# Side-chain swaps in a nanobody against a trypsin-like peptidase domain

The site posed a problem of mixed chemistry: its strands and loops placed greasy side chains among charged and polar ones, and covering such a surface means displacing water from groups that may then need new partners. The target was a trypsin-like peptidase domain-containing protein from Gammaproteobacteria, and the binder was a nanobody. All structures and binding effects described here were inferred by computation, not measured.

Target sequence: IGRAAPAVVNVYNRGLNTNSHNQLEIRTLGSGVIMDQRGYIITNKHVINDADQIIVALQDGRVFEALLVGSDSLTDLAVLKINATGGLPTSPIN

Starting nanobody: QVQLVESGGGLVQAGGSLRLSCAASGSTHPFFLMGWYRQAPGKQRELVAAILLSGKIKYADSVKGRFTLSRDNAKNTVYLQMNSLKPEDTAVYYCNVDDGRNYWGQGTQVTVSS

Backbone model:
Amino acid sequence: IGRAAPAVVNVYNRGLNTNSHNQLEIRTLGSGVIMDQRGYIITNKHVINDADQIIVALQDGRVFEALLVGSDSLTDLAVLKINATGGLPTSPIN
Amino acid sequence: QVQLVESGGGLVQAGGSLRLSCAASGSTHPFFLMGWYRQAPGKQRELVAAILLSGKIKYADSVKGRFTLSRDNAKNTVYLQMNSLKPEDTAVYYCNVDDGRNYWGQGTQVTVSS
Repeated sequence: IGRAAPAVVNVYNRGLNTNSHNQLEIRTLGSGVIMDQRGYIITNKHVINDADQIIVALQDGRVFEALLVGSDSLTDLAVLKINATGGLPTSPIN
Repeated sequence: QVQLVESGGGLVQAGGSLRLSCAASGSTHPFFLMGWYRQAPGKQRELVAAILLSGKIKYADSVKGRFTLSRDNAKNTVYLQMNSLKPEDTAVYYCNVDDGRNYWGQGTQVTVSS
């Protein structure tokens, strides 16, 4: 199932609160999967809840801000969109 | 590889104004966050203002209504307009940017005389 590891991305939820060292804090770290070359990504809804900024990091080192396209509380799923230059790793949907 | 060029500091009388600027270069993608921190002698560094790529801005309570952060996306430059300056604003001001890694400028001194 997770055999296409390059299509797996890290998803970061940044808020506007400061931490105990007076720096803006990342609230949640989760995972997502790049669905296709258009830049759609599936992640869990709880990862991106109440985000002021969503950041997606690919395994090849590229980092993008993502837009929330939609989410569903019942399934705990969210769809994100990134605007990448260059090819994206993708995996078949099982 | 990210380079930060800060300018605009100096000495000013209380009630006066200064405008700080920080030009950032050398990143392969947009900066997710740009902003300013400050550190006064004997105090910890504190956030002054930060702007996210979306344009959302956070200000410290102590500067809200007096300081305005703005960004020129074409130049990857942030500006801090500091009005109604008080002696308590005296500090070294540091530019801070985040492109996936956190970067700090060398700092520029702001001194507000009474």

Each step made one swap in the current lead, the best design up to that point.

1. Swapping phenylalanine 32 to arginine, in the binder's CDR1 loop, gave a design predicted to bind worse. Phe32 had rested against target Ile55, Val63, Phe64 and Glu65, with a backbone hydrogen bond to target Gln53. The variant could not be placed reliably, suggesting that a positive charge suited this largely greasy patch poorly despite the nearby glutamate.

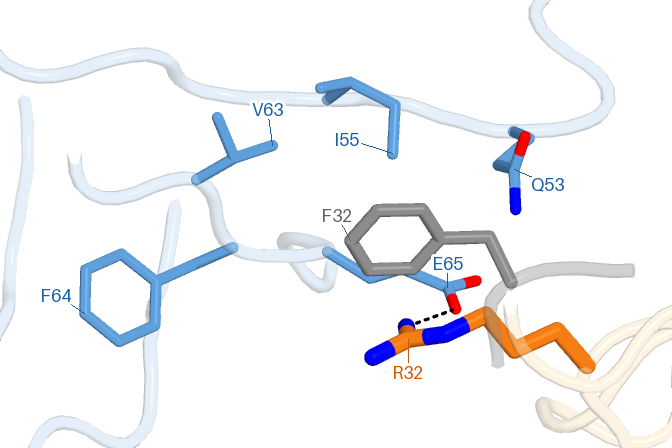
Phenylalanine 32 (gray) to arginine (orange), with target Gln53, Ile55, Val63, Phe64 and Glu65 in blue. Only one of the repeated predictions is pictured each time, with dashes for its possible hydrogen bonds; the description keeps to bonds found in a majority of the models.

2. With leucine 52 changed to aspartate in CDR2, the nanobody was predicted to bind far worse. Binder Leu52 had touched target Leu16, Asp52 and Gln53, and no dependable arrangement emerged after the swap. The likely costs were a lost hydrophobic contact and repulsion from the target's own aspartate.

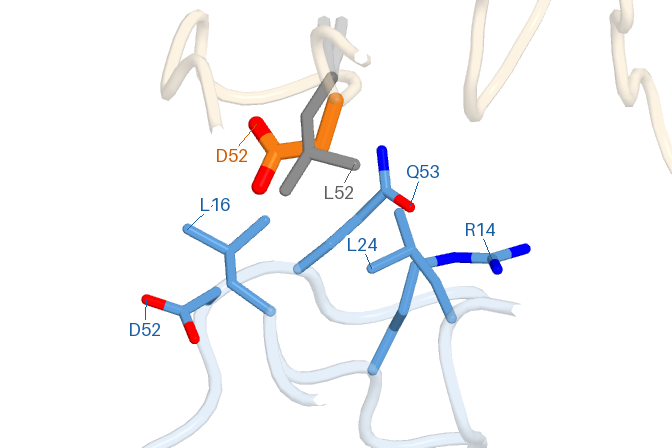
Leucine 52 to aspartate, laid onto the earlier design's pose, with target Arg14, Leu16, Leu24, Asp52 and Gln53.

3. Phenylalanine 32 to aspartate was predicted to bind far worse than the starting design, which remained the current lead. The ring's contacts gave way to an uncertain placement. A carboxylate would probably be costly to bury beside target Ile55 and Val63, and target Glu65 could repel it.

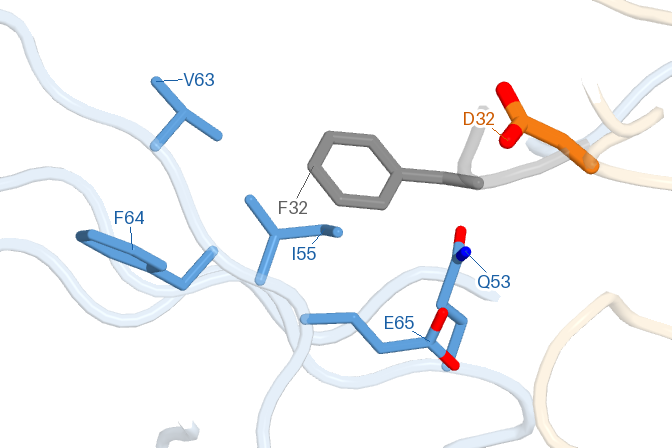
Phenylalanine 32 to aspartate, beside target Gln53, Ile55, Val63, Phe64 and Glu65.

4. Changing phenylalanine 32 to leucine produced a design predicted to bind far better, and it became the current lead. Leu32 kept the backbone hydrogen bond to target Gln53 and still met Ile55 and Glu65, but no longer Val63 or Phe64. The contacts alone did not explain the gain; perhaps a smaller hydrophobic side chain let the loop settle more comfortably.

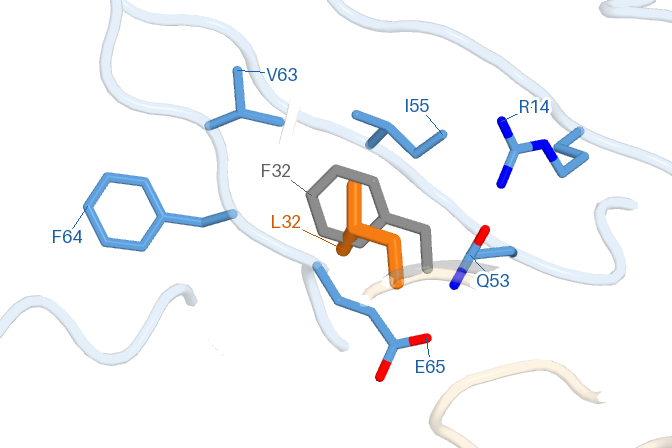
Phenylalanine 32 to leucine, with target Arg14, Gln53, Ile55, Val63, Phe64 and Glu65.

5. Histidine 29 to asparagine, in CDR1, was predicted to bind better and was carried forward with Leu32. The histidine had no lasting partner, whereas Asn29 hydrogen-bonded to the backbone of target Gly61 and Val63 and lay against Arg62 and Val63. A short amide can both donate and accept hydrogen bonds, which probably suited this accessible strand. Binder Leu32 also gained contact with target Val63, and binder Lys56 drew against its salt-bridge partner, target Asp52.

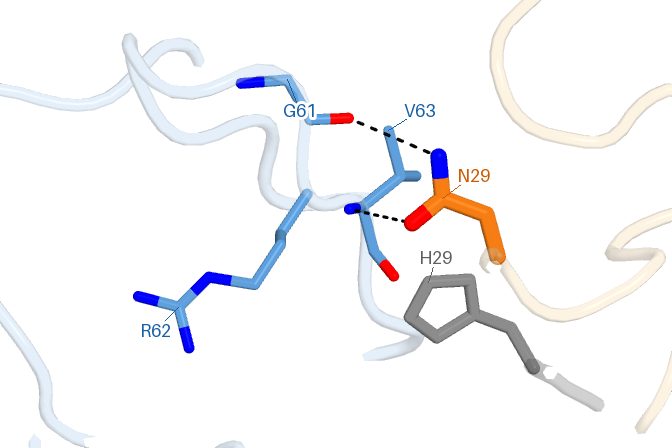
Histidine 29 to asparagine, alongside target Gly61, Arg62 and Val63.

6. After a swap of leucine 52 to proline, the binder was predicted to bind far worse than the current lead. Leucine's fit against target Leu16, Asp52 and Gln53 gave way to a complex too uncertain to interpret. Proline has less reach and restricts the backbone, so it may have both uncovered the patch and distorted CDR2.

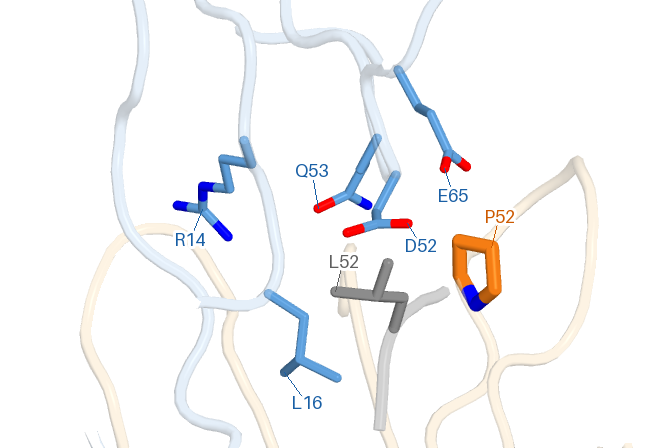
Leucine 52 to proline, near target Arg14, Leu16, Asp52, Gln53 and Glu65.

7. Leucine 32 to asparagine was predicted to bind far worse. Leu32 had covered target Ile55, Val63 and Glu65, while the variant found no convincing position. Because these side chains are similar in size, polarity was the likelier culprit.

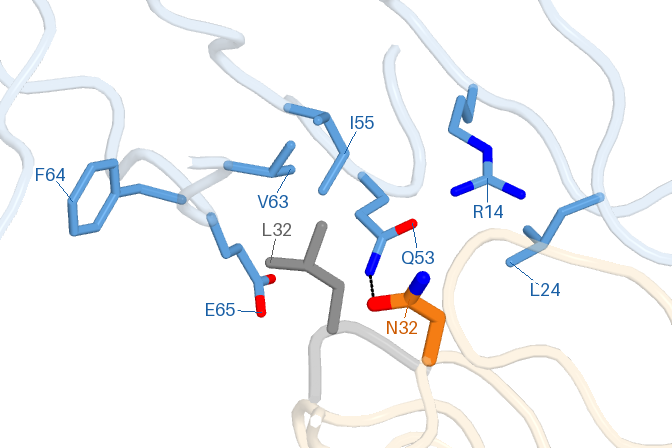
Leucine 32 to asparagine, among target residues including Gln53, Ile55, Val63 and Glu65.

8. The swap of asparagine 29 to isoleucine left a design predicted to bind far worse. Ile29, whose side chain cannot form hydrogen bonds, had no steady hold on the target's Gly61 to Val63 stretch, and the nanobody shifted. Binder Leu33, Tyr37 and Leu47 lost their packing against target Arg14, Gln23 and Leu24, respectively. Leu47 met target Leu16 instead, and binder Leu53 and Ser54 formed backbone hydrogen bonds to target Glu65, apparently without making up the loss.

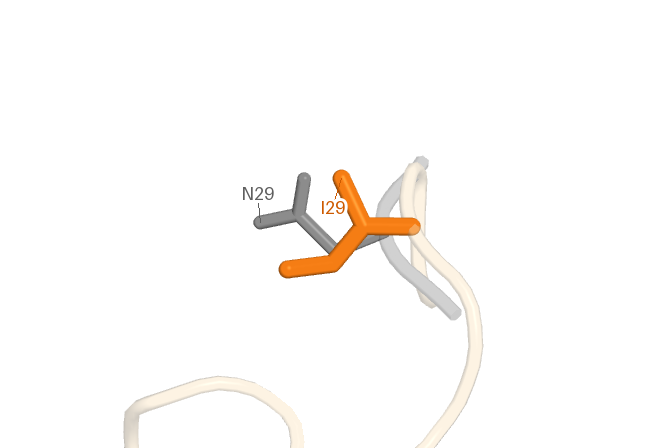
Asparagine 29 to isoleucine, with the old binder laid onto the new pose and no target residue close enough to draw.

9. With leucine 32 changed to glycine, the design was predicted to bind far worse. No side chain remained to cover target Ile55, Val63 and Glu65, and the modelled placement was unreliable. Added loop flexibility may have compounded the loss.

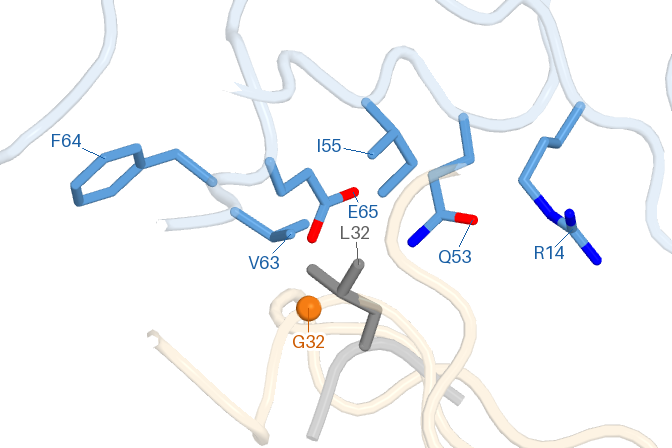
Leucine 32 to glycine, with target Arg14, Gln53, Ile55, Val63, Phe64 and Glu65.

10. Returning leucine 32 to phenylalanine, now alongside Asn29, gave a variant predicted to bind far worse. The ring kept leucine's contacts and added target Phe64, but binder Asn29 lost its hydrogen bond to target Gly61 and its contact with Arg62. The extra bulk may have held the loop away from the strand. That could be only part of the explanation, since leucine had also been favored before Asn29 was present.

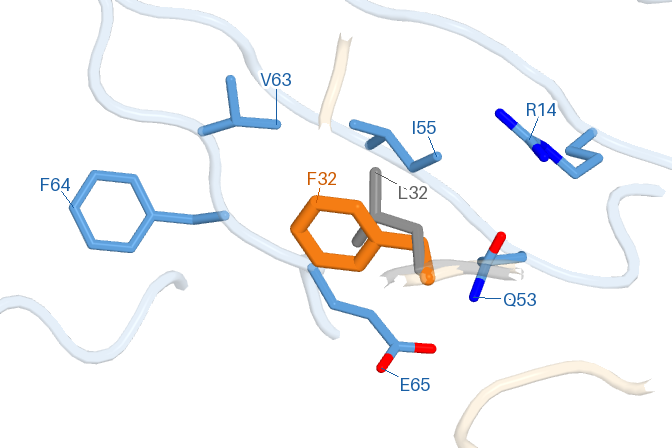
Leucine 32 to phenylalanine, beside target Arg14, Gln53, Ile55, Val63, Phe64 and Glu65.

11. Leucine 53 to isoleucine, in CDR2, was predicted to bind about as well as the current lead and was not kept. Both isomers leaned on target Glu65, although binder Lys56 lost its packing against target Asp52. The position of the branch seemed to matter little here.

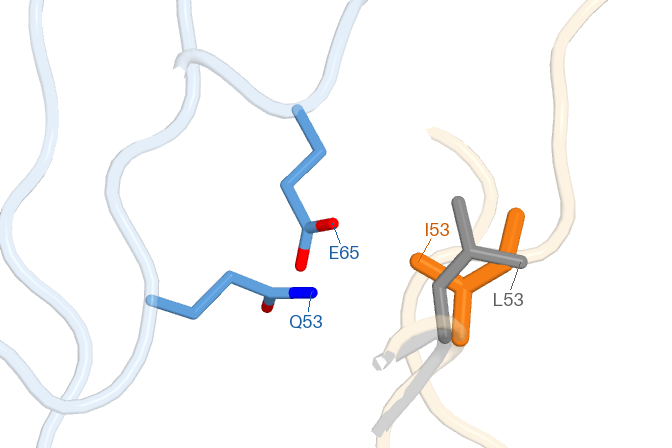
Leucine 53 to isoleucine, next to target Gln53 and Glu65.

12. Changing proline 30 to leucine in CDR1 yielded a nanobody predicted to bind far worse. Pro30 had sat against target Val63, whereas Leu30 made no consistent contact. Proline's ring probably supplied both a compact nonpolar surface and a useful constraint on the loop.

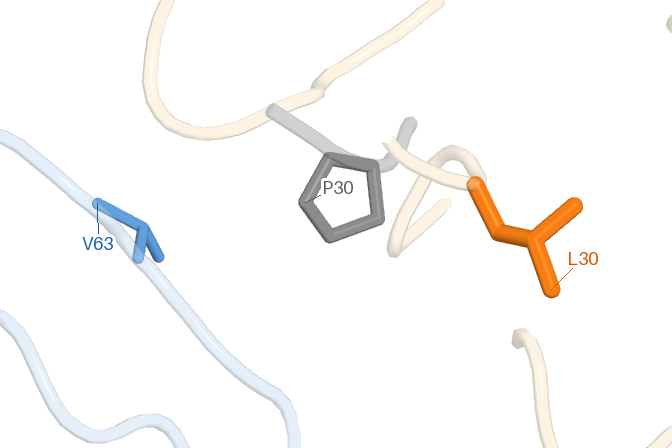
Proline 30 to leucine, near target Val63.

13. Proline 30 to isoleucine was predicted to bind worse. Ile30 touched target Phe64 in place of Val63, and binder Lys56 lost its packing against target Asp52. Together with the previous step, this suggested that hydrophobicity could not substitute for proline's shape.

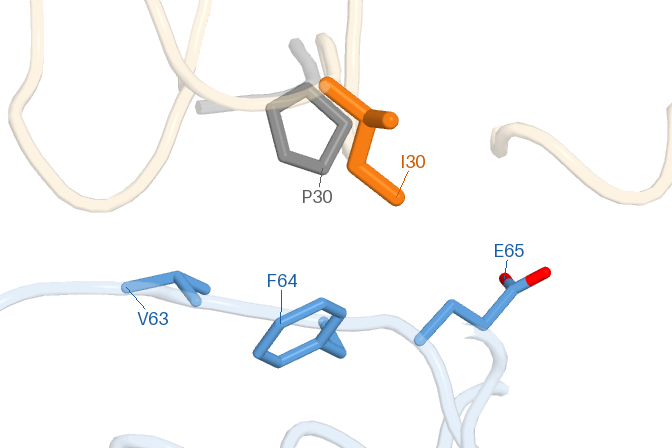
Proline 30 to isoleucine, with target Val63, Phe64 and Glu65.

14. A swap of asparagine 29 to tryptophan gave a design predicted to bind worse. The large ring found no stable partner, and the hydrogen bonds to target Gly61 and Val63 disappeared. Binder Arg45 also lost its backbone hydrogen bond to target Gln23, and Lys56 its packing against target Asp52. Like histidine, tryptophan can donate a hydrogen bond, so asparagine's advantage probably depended on geometry as well as polarity.

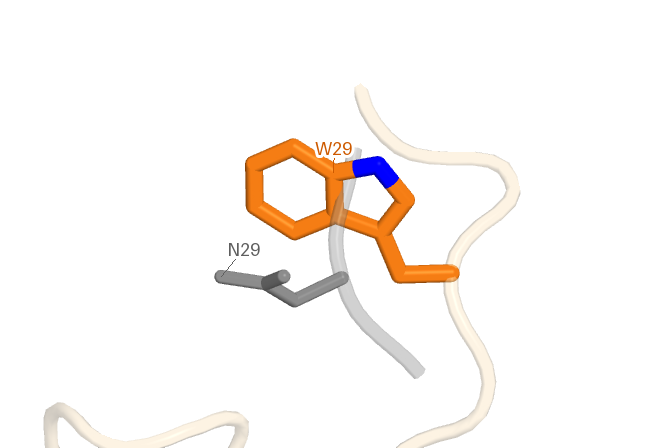
Asparagine 29 to tryptophan, with the old binder overlaid on the new pose and no target residue near enough to show.

15. With alanine 50 changed to proline in CDR2, the nanobody was predicted to bind far worse. Ala50 had only grazed target Leu24; Pro50 met target Leu16 instead, and the backbone hydrogen bond from binder Arg45 to target Gln23 was lost. These modest changes did not readily explain so large a drop, though proline may have strained the strand leading into the loop.

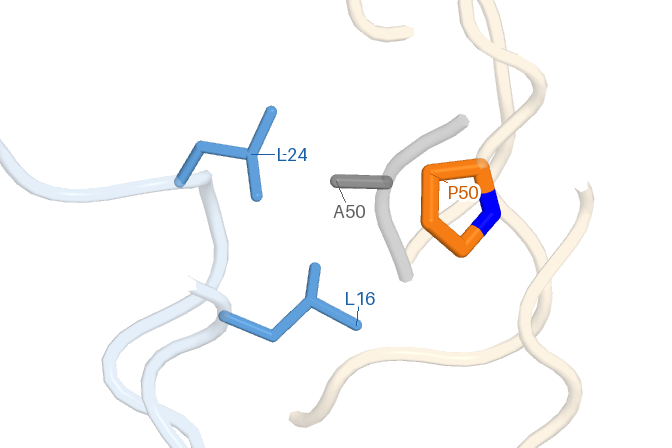
Alanine 50 to proline, beside target Leu16 and Leu24.

16. Leucine 32 to threonine was predicted to bind worse. Thr32 retained the backbone hydrogen bond to target Gln53 but gave up contact with Ile55, Val63 and Glu65. It was probably too short and polar to cover the patch.

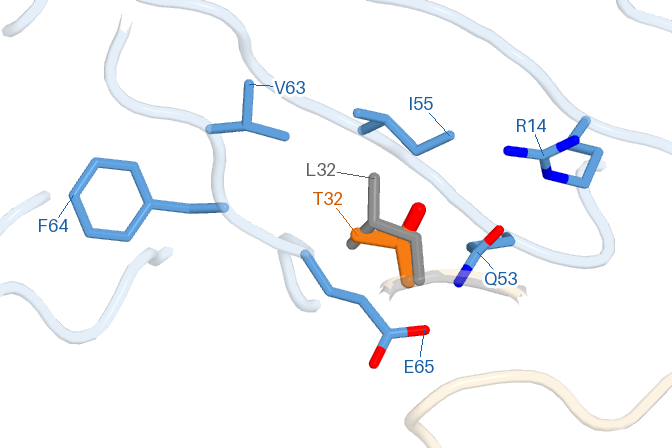
Leucine 32 to threonine, with target Arg14, Gln53, Ile55, Val63, Phe64 and Glu65.

The best design overall came from step 5, combining phenylalanine 32 to leucine with histidine 29 to asparagine. It was predicted to bind far better than the starting nanobody, and its interface was modelled with confidence.

Final nanobody: QVQLVESGGGLVQAGGSLRLSCAASGSTNPFLLMGWYRQAPGKQRELVAAILLSGKIKYADSVKGRFTLSRDNAKNTVYLQMNSLKPEDTAVYYCNVDDGRNYWGQGTQVTVSS

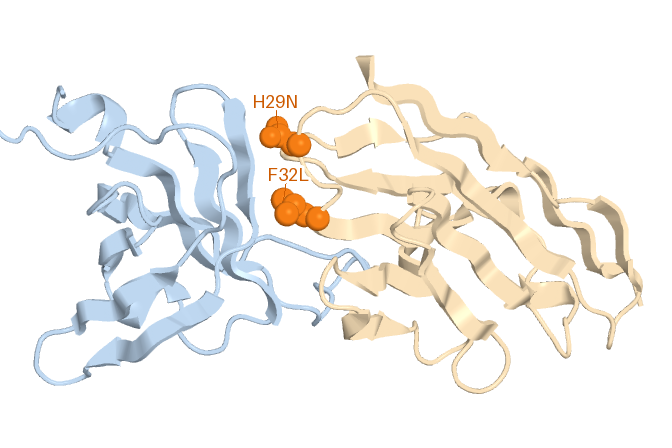
The whole final complex, with the target pale blue, the binder pale orange and the changed side chains, Asn29 and Leu32, as orange spheres.

Against this target, the predictions favored a CDR1 fitted closely to the strand around Val63: a short amide at binder position 29 to pair with the target backbone, proline at 30, and a medium-sized aliphatic side chain at 32 to cover target Ile55 and Val63. In CDR2 they favored leucine at 52 beside target Leu16 and alanine over proline at 50, while 53 accepted either leucine or isoleucine.

The modelled interface also included salt bridges from binder Lys56 to target Asp52 and from binder Asp98 to target Arg14, with framework Tyr37, Arg45 and Leu47 holding the target loop around Gln23. Those positions were not varied, so their preferences remained untested. The choices to avoid, according to the predictions, were charged, polar, aromatic or absent side chains at 32, rings or greasy branches at 29, leucine or isoleucine at 30, aspartate at 52, and proline at 50 or 52.